# Substitutions in a nanobody against a plant phosducin domain-containing protein

Target, a phosducin domain-containing protein from land plants (possibly a single domain): MREATRVVRFGSVVPISGSDFVREVSQAPADVWVVVLLYKDGIQECGILLGCLEELARRYPATKFVKIISTDCIPNYPDRNLPTVLVYNNSAVKATYLGLHQFGLRKCTPEAVALALCQSDPVLT

Starting nanobody (VHH): EVQLVESGGGLVQAGESLRLSCAASGSVFAISSVGWYRQPPGKQREGVAAIDPDDSINYAESVKGRFAISKANAKNTVYLQMNSLRPEDTAVYYCKVRFAFRHYWGQGTQVTVSS

The two are predicted to dock like this:
Amino acid sequence: MREATRVVRFGSVVPISGSDFVREVSQAPADVWVVVLLYKDGIQECGILLGCLEELARRYPATKFVKIISTDCIPNYPDRNLPTVLVYNNSAVKATYLGLHQFGLRKCTPEAVALALCQSDPVLT
Amino acid sequence: EVQLVESGGGLVQAGESLRLSCAASGSVFAISSVGWYRQPPGKQREGVAAIDPDDSINYAESVKGRFAISKANAKNTVYLQMNSLRPEDTAVYYCKVRFAFRHYWGQGTQVTVSS
């Protein structure tokens, strides 16, 4: 049964560094979905998406949300791909989303982001 | 886990061409550094060609002008076009992806160039 009451207590988008990525993302427990935002400060579309992800993190605390400066994750990652979202589960990349338009043509809302993330997988539970 | 499967190797005569393919599980090539490496018989594995996420390309000096790396992100596939093959190009060729602090290698495909 439950070995102990499993309390999943994420709840915000946690900033991580490159040195944290394997521990925080790749090695997350197999039943945890991890949403990774690659971003840079000063890019307006990254801020818009981050706002949506912060809301989703509060609403869905069983899902792990992290953010990482794009070039700390992927050397020479081009700004034209930002914001980028990676969805991980069980040490595997399950989805990639390049650009804010993947989440809504002119209005990125928490609801639009949730719909996109959950289209194929139970990312938000 | 990213899985890579190379194909397109074989036995050819010097001067002929081959095209290697590397297919990945999942949509990773747009966000990855992708390269081809080779291991000649009895030698260390050496870099051949690489393409970075910003589309910059680098070749080993020994293959410049003869080999061309390309990728088709929609097909999740990377290619190595090998022209004007020489016996010294004989090796096991490996696809490599560097993605989010992990290096993933394929199993390799044998290329043998006879004179």

The target site spanned helical residues (Gly18, Phe21, Cys73, Arg80), a loop (Ile74 to Pro78) and strand residues (Leu86, Tyr88, Val93, Thr96, Leu98). Both chains are numbered sequentially, without an antibody numbering scheme.

All structures and binding effects described here were predicted by computation, and none was measured. Each design was made from, and compared with, the best sequence at that point, called the parent sequence. Substitutions are always in the nanobody.

## Aspartate 55 to asparagine, phenylalanine 101 to tyrosine

In the starting nanobody, Asp55 of CDR2 formed a salt bridge with target Arg80, and Phe101 of CDR3 packed against target Gly18, Phe21 and Cys73. Replacing them with asparagine and tyrosine gave a far poorer predicted binder, which was discarded. It could not be placed reliably on the target. The lost charge, a hydroxyl entering a nonpolar patch, or both may have been responsible.

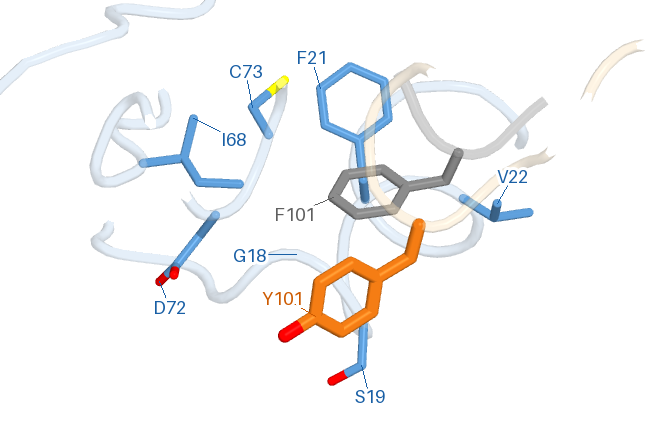
Phenylalanine 101 to tyrosine near target Gly18, Phe21 and Cys73, with the old side chain gray, the new one orange and target residues blue. Throughout, dashed lines are the polar contacts of just the one model drawn; only those that persist from model to model count as bonds in the text.

## Aspartate 54 to arginine, phenylalanine 101 to methionine

Asp54 of CDR2, which grazed target Asn76, Pro78 and Arg80, became arginine, while Phe101 on the helical patch became methionine. Computed binding went down, and the parent sequence stayed. No dependable binding mode emerged. Arginine might have been repelled by target Arg80, and flexible methionine might have packed less well than a flat ring.

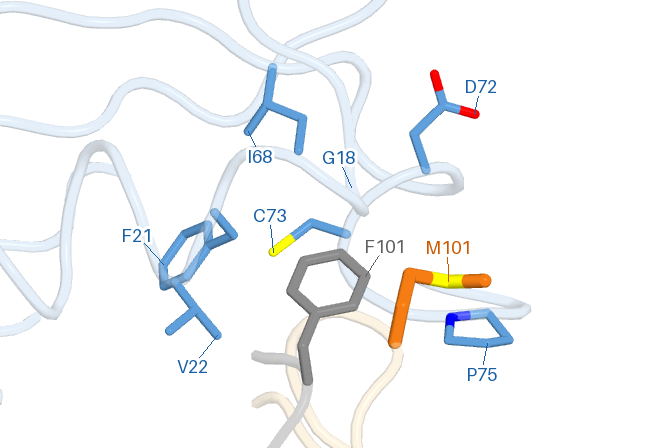
Phenylalanine 101 to methionine beside target Gly18, Phe21 and Cys73.

## Isoleucine 31 to tryptophan, arginine 98 to lysine

Ile31 of CDR1 rested on target Tyr77 and Leu98, whereas Arg98 of CDR3 only brushed target Pro75. With tryptophan and lysine in their places, the nanobody was predicted to bind much worse and was set aside. Its position on the target was uncertain. Since lysine kept the charge at a marginal contact, crowding by tryptophan seemed the likelier cause.

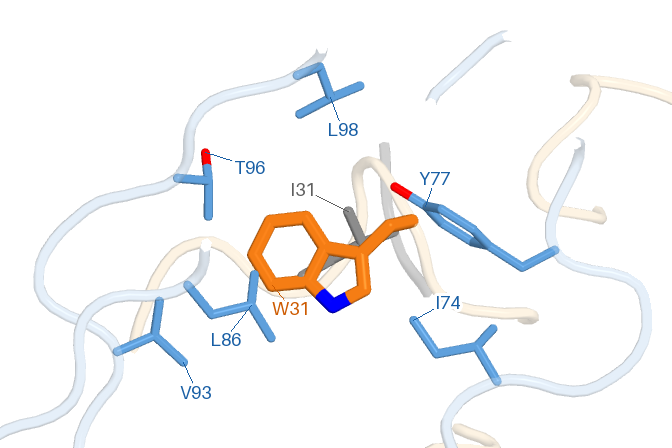
Isoleucine 31 to tryptophan among target Tyr77, Leu86 and Leu98.

## Alanine 100 to valine, arginine 102 to phenylalanine

In CDR3, valine replaced Ala100, which lay against target Phe21, and phenylalanine replaced Arg102, which just reached target Ser26. The pair was predicted to diminish binding and was not kept. Val100 touched target Cys73 as well as Phe21, and Phe102 packed on target Ser26. These added contacts did not explain the decline.

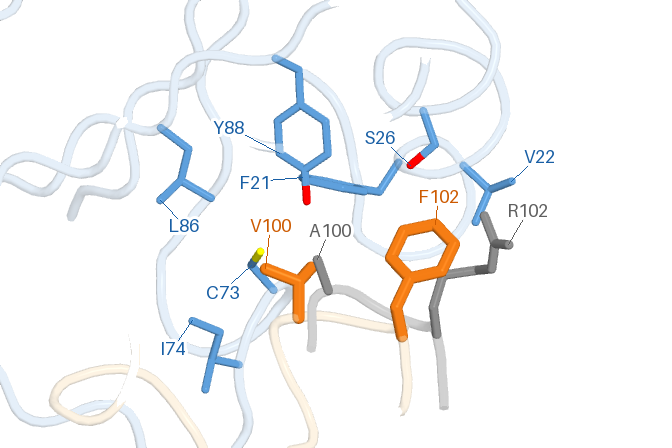
Alanine 100 to valine and arginine 102 to phenylalanine, with target Phe21, Ser26 and Cys73.

## Isoleucine 31 to leucine, phenylalanine 99 to tyrosine

Ile31, in contact with target Tyr77 and Leu98, became leucine, and Phe99 of CDR3, lying on target Val93, became tyrosine. Computed binding fell steeply, so neither was adopted. The modelled complex was too uncertain to assign contacts. Leucine matches isoleucine in size but branches farther from the backbone, so its shape may have been at fault, as may the tyrosine hydroxyl near a nonpolar strand residue.

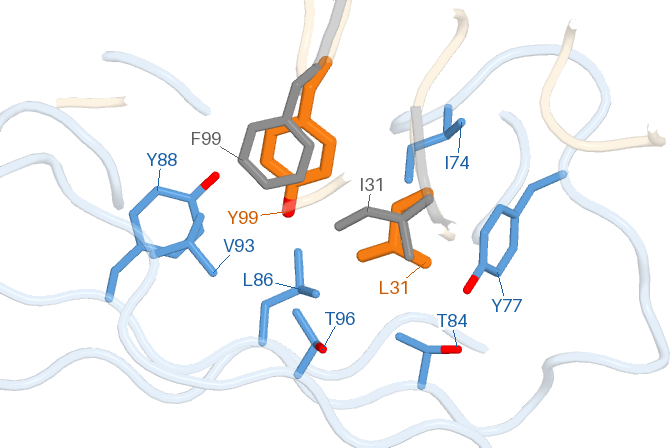
Isoleucine 31 to leucine and phenylalanine 99 to tyrosine, laid onto the parent's pose near target Tyr77, Leu86 and Val93.

## Isoleucine 31 to valine

Ile31 alone was shortened to valine at its contact with target Tyr77 and Leu98. Predicted binding was essentially unchanged, and the parent sequence was retained. Val31 kept target Tyr77 but exchanged Leu98 for Leu86, while nanobody Val28 came to rest on target Val93. Valine shares isoleucine's branch at the beta carbon, which may have let it fit comparably.

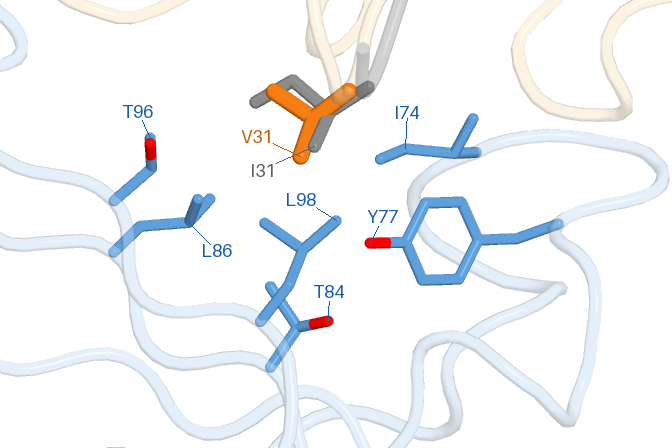
Isoleucine 31 to valine amid target Tyr77, Leu86 and Leu98.

## Arginine 98 to lysine, phenylalanine 101 to lysine

Lysine replaced both Arg98, at the fringe of target Pro75, and Phe101, seated on target Gly18, Phe21 and Cys73. This design was a poorer predicted binder and was dropped. It had no well-defined placement. A charge on the nonpolar helical patch was the more plausible cause, although the substitutions were not separated.

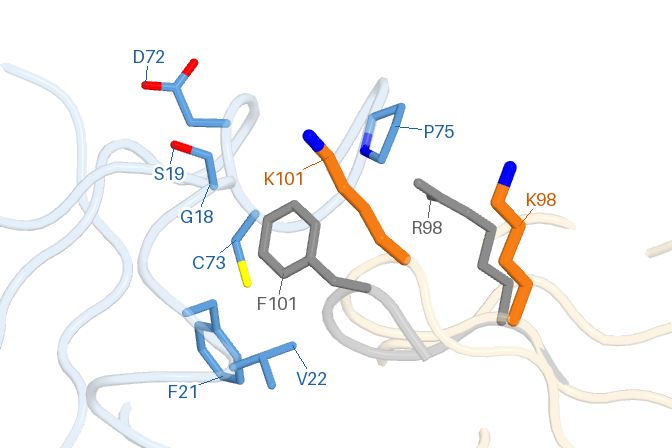
Phenylalanine 101 to lysine and arginine 98 to lysine, with target Phe21, Cys73 and Pro75.

## Isoleucine 31 to tyrosine, phenylalanine 101 to tyrosine

Tyrosine was introduced for Ile31, which met target Tyr77 and Leu98, and for Phe101, which met target Gly18, Phe21 and Cys73. The design was predicted to bind far worse and went no further. No trustworthy complex was obtained. Both substitutions added bulk and a hydroxyl at hydrophobic contacts, so either could have disrupted the fit.

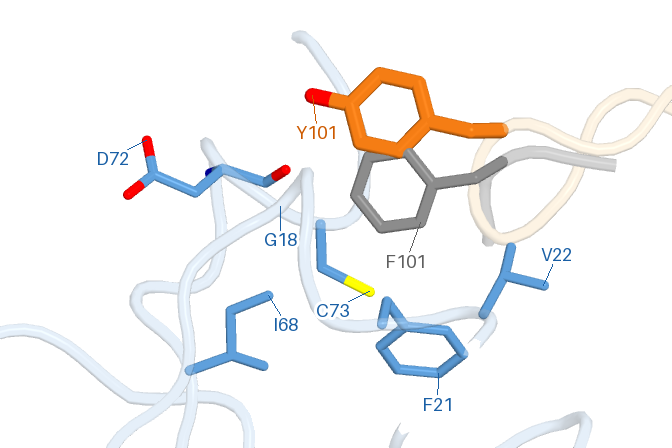
Phenylalanine 101 to tyrosine, laid onto the parent's pose beside target Gly18, Phe21 and Cys73.

## Phenylalanine 99 to leucine, arginine 102 to glutamine

Phe99, packed on target Val93, became leucine, and Arg102, in faint contact with target Ser26, became glutamine. Computed binding went up, and this design became the parent sequence. Leu99 preserved the contact with target Val93, Gln102 hydrogen-bonded to the backbone of target Ser91, and nanobody Ile31 additionally packed on target Thr96. The smaller side chains may have let the loops settle against the strands, but neither substitution could be credited alone.

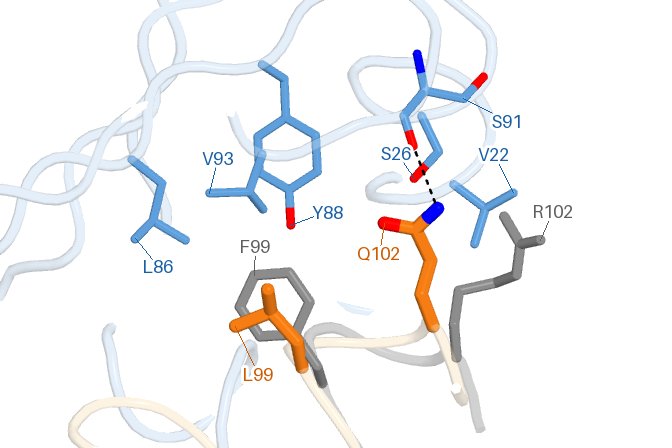
Phenylalanine 99 to leucine and arginine 102 to glutamine near target Ser26, Ser91 and Val93.

## Asparagine 58 to aspartate

Asn58 of CDR2, which had no persistent target contact, was changed to aspartate. The design was predicted to bind about as well as the parent sequence, which remained in place. Asp58 also stayed clear of the target, probably explaining the indifference. Hydrogen bonds appeared elsewhere without evident benefit: between the backbones of nanobody Glu1 and target Val93, from the nanobody Ala30 backbone to target Asn81, and from nanobody Gln102 to target Tyr88.

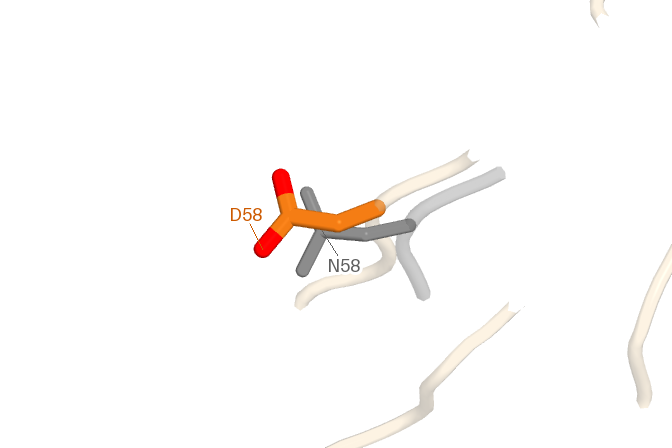
Asparagine 58 to aspartate, with no target residue close enough to draw.

## Alanine 30 to proline, histidine 103 to aspartate

Proline replaced Ala30 of CDR1, which skimmed target Asn81 and Leu98, and aspartate replaced His103 of CDR3, which had no lasting target contact. The result was a better predicted binder, and both substitutions were carried forward. Pro30 made the same light contacts, Asp103 made no steady ones, and nanobody Arg98 lost contact with target Pro75. The contacts therefore did not explain the gain. Stiffening of CDR1 by proline and the added negative charge were both possible causes.

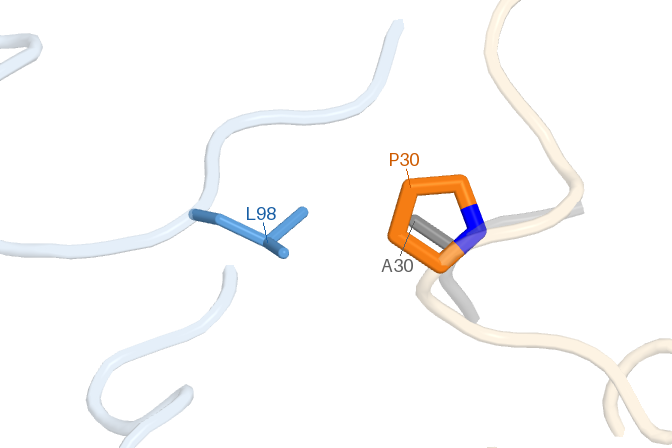
Alanine 30 to proline next to target Leu98.

## Isoleucine 31 to tryptophan, phenylalanine 101 to lysine

Ile31, now against target Tyr77, Thr96 and Leu98, became tryptophan, while Phe101, still on target Gly18, Phe21 and Cys73, became lysine. Together they were predicted to diminish binding sharply, and the parent sequence stood. The nanobody could not be positioned with confidence. Excess bulk at one hydrophobic contact and charge at the other were both plausible reasons.

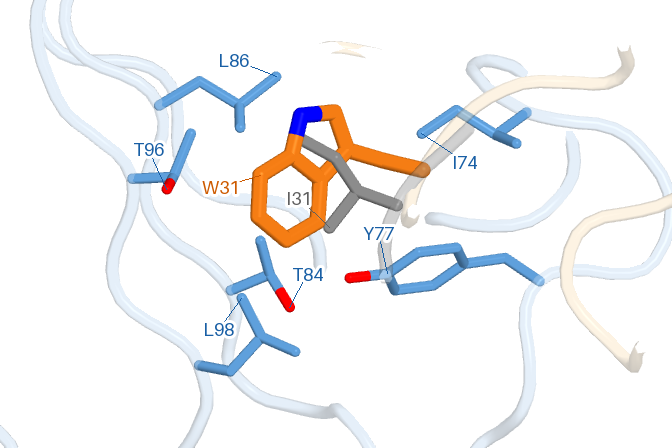
Isoleucine 31 to tryptophan facing target Tyr77, Thr96 and Leu98.

## Serine 56 to threonine

Ser56 of CDR2, lacking any consistent target contact, became threonine. Computed binding held level, and the substitution was not retained. Thr56 likewise stayed off the target, so its extra methyl group presumably had nothing to pack against.

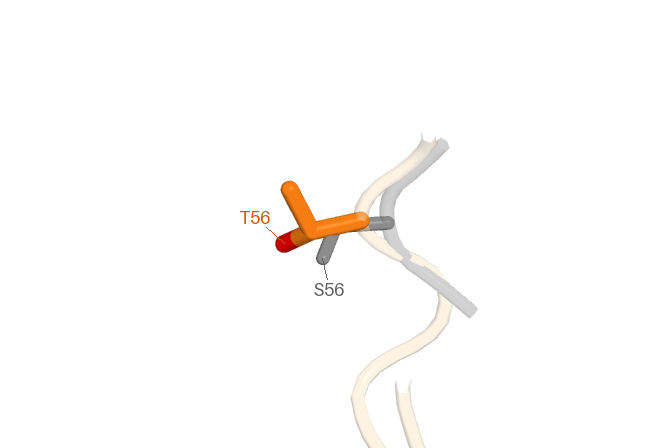
Serine 56 to threonine, with no target residue within drawing range.

## Serine 27 to glycine, phenylalanine 101 to alanine

Ser27 of CDR1, whose backbone hydrogen-bonded to target Thr96, became glycine, and Phe101 on the helical patch became alanine. This much poorer predicted binder was discarded. Its binding mode was unresolved. Alanine removed the ring that had covered target Gly18, Phe21 and Cys73. Glycine could still have made the backbone bond, but may have loosened CDR1.

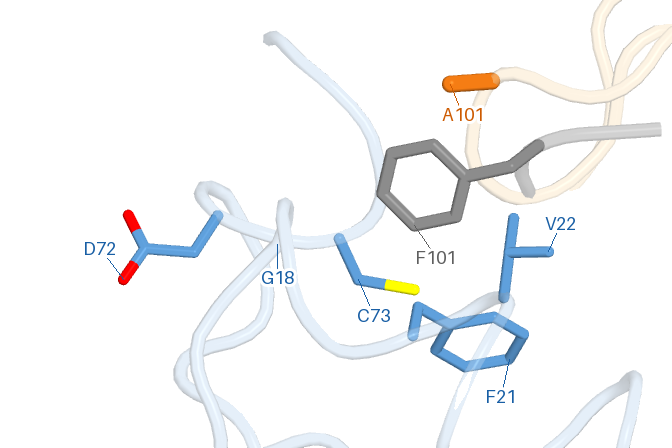
Phenylalanine 101 to alanine opposite target Gly18, Phe21 and Cys73.

## Leucine 99 to isoleucine

Leu99, which rested on target Val93, was exchanged for its isomer isoleucine. Predicted binding hardly moved, and leucine was kept. Ile99 made only glancing contact with target Tyr88 and Val93, suggesting that this position tolerated some variation in aliphatic shape.

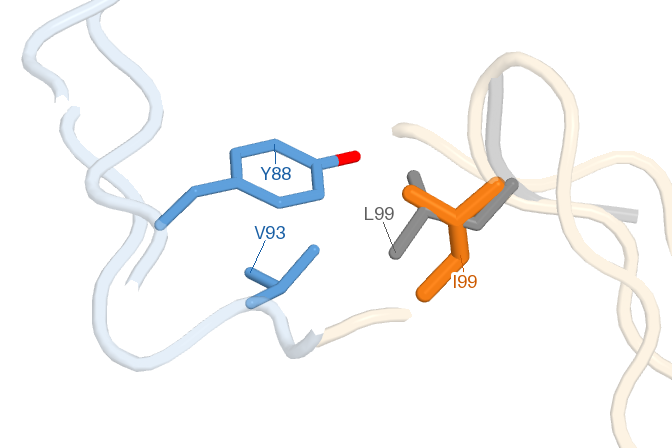
Leucine 99 to isoleucine alongside target Tyr88 and Val93.

## Alanine 100 to phenylalanine

Ala100, lying against target Phe21, was enlarged to phenylalanine. The design was predicted to bind worse and was not pursued. Phe100 reached target Phe21, Cys73, Ile74 and Leu86, but the surrounding interface shifted. Nanobody Ile31 traded target Thr96 and Leu98 for Leu86, and nanobody Leu99 left target Val93. Nanobody Val28 moved onto that valine, and nanobody Glu1 formed a backbone hydrogen bond with target Ser91. The ring probably gained its contacts by displacing the loops from a better arrangement.

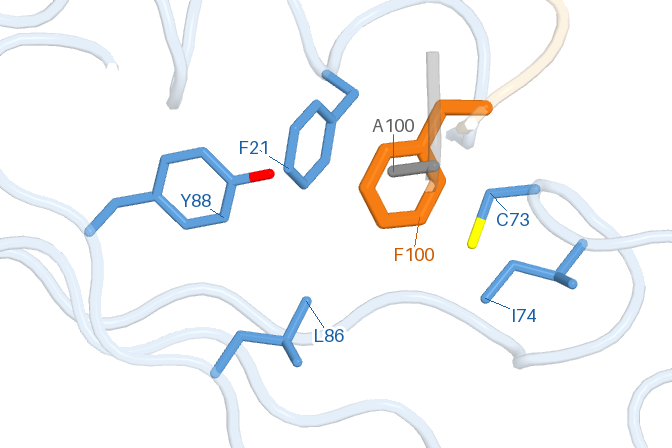
Alanine 100 to phenylalanine among target Phe21, Cys73, Ile74 and Leu86.

## Isoleucine 31 to valine in the Pro30 background

Ile31, touching target Tyr77, Thr96 and Leu98, was again changed to valine, now in a parent sequence carrying Pro30, Leu99, Gln102 and Asp103. The substitution was predicted to boost binding and was adopted. Val31 packed on target Tyr77, Leu86 and Leu98, this time gaining Leu86 without giving up Leu98. The intervening substitutions may have positioned CDR1 so that the shorter side chain fitted better than before.

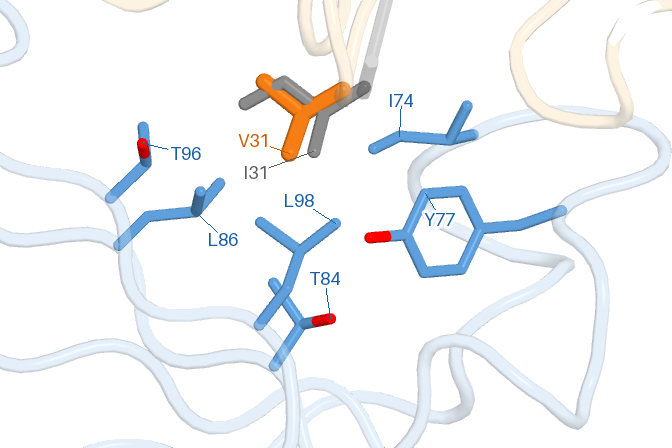
Isoleucine 31 to valine with target Tyr77, Leu86, Thr96 and Leu98.

## Arginine 98 to threonine

Nanobody Arg98, by then without a stable target contact, became threonine. Computed binding stayed about the same, and arginine was retained. Thr98 did not engage the target either, suggesting that neither length nor charge mattered much here.

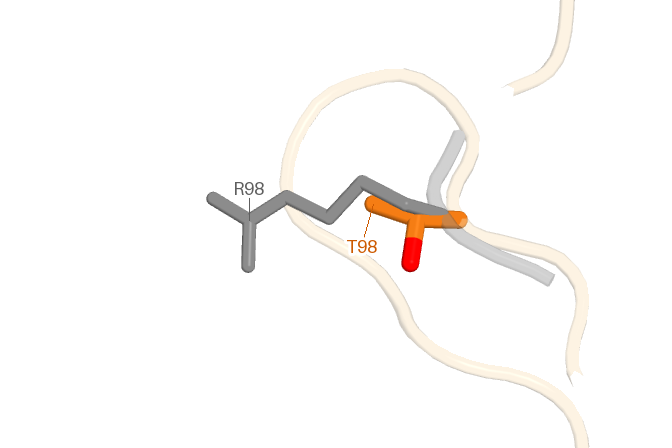
Arginine 98 to threonine, with no target residue near enough to show.

## The resulting nanobody

The best design combined alanine 30 to proline, isoleucine 31 to valine, phenylalanine 99 to leucine, arginine 102 to glutamine and histidine 103 to aspartate. It was a far better predicted binder than the starting nanobody, and its interface was modelled with confidence.

Final sequence: EVQLVESGGGLVQAGESLRLSCAASGSVFPVSSVGWYRQPPGKQREGVAAIDPDDSINYAESVKGRFAISKANAKNTVYLQMNSLRPEDTAVYYCKVRLAFQDYWGQGTQVTVSS

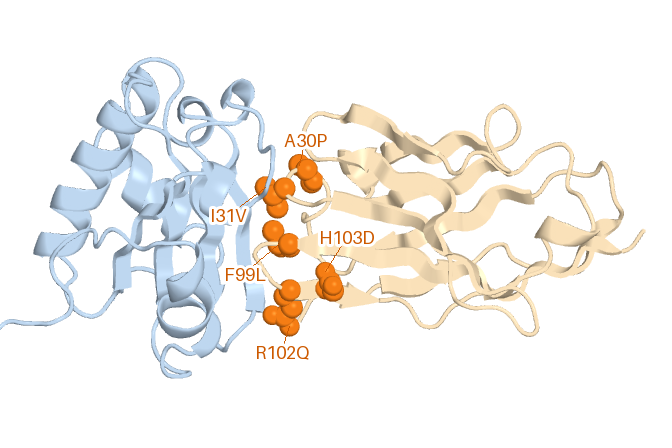
The whole final complex, with the target pale blue, the nanobody pale orange and side chains that differ from the start as orange spheres.

## What the predictions favored against this target

The favored interface was mainly hydrophobic. In CDR3, Phe101 covered target Gly18, Phe21 and Cys73, with small Ala100 against target Phe21 and Leu99 on target Val93, where isoleucine served about equally. In CDR1, the Ser27 backbone bonded to target Thr96, Pro30 packed on target Leu98, and Val31 sat among target Tyr77, Leu86 and Leu98. Pro53 and Asp54 of CDR2 rested on target Tyr77 and Pro78, respectively. Neither the Asp55 salt bridge nor the Gln102 hydrogen bond was among the main final contacts.

The predictions favored a compact, beta-branched side chain at nanobody position 31, a small one at 100, an aliphatic one at 99 and phenylalanine at 101. They argued against enlarging Ala100, even when that added contacts. Designs with leucine, tyrosine or tryptophan at 31, or with any tested replacement of Phe101, all had lower computed binding, although each carried a second substitution that may have contributed. Single substitutions at positions 56, 58 and 98, away from the target, offered no clear predicted gain.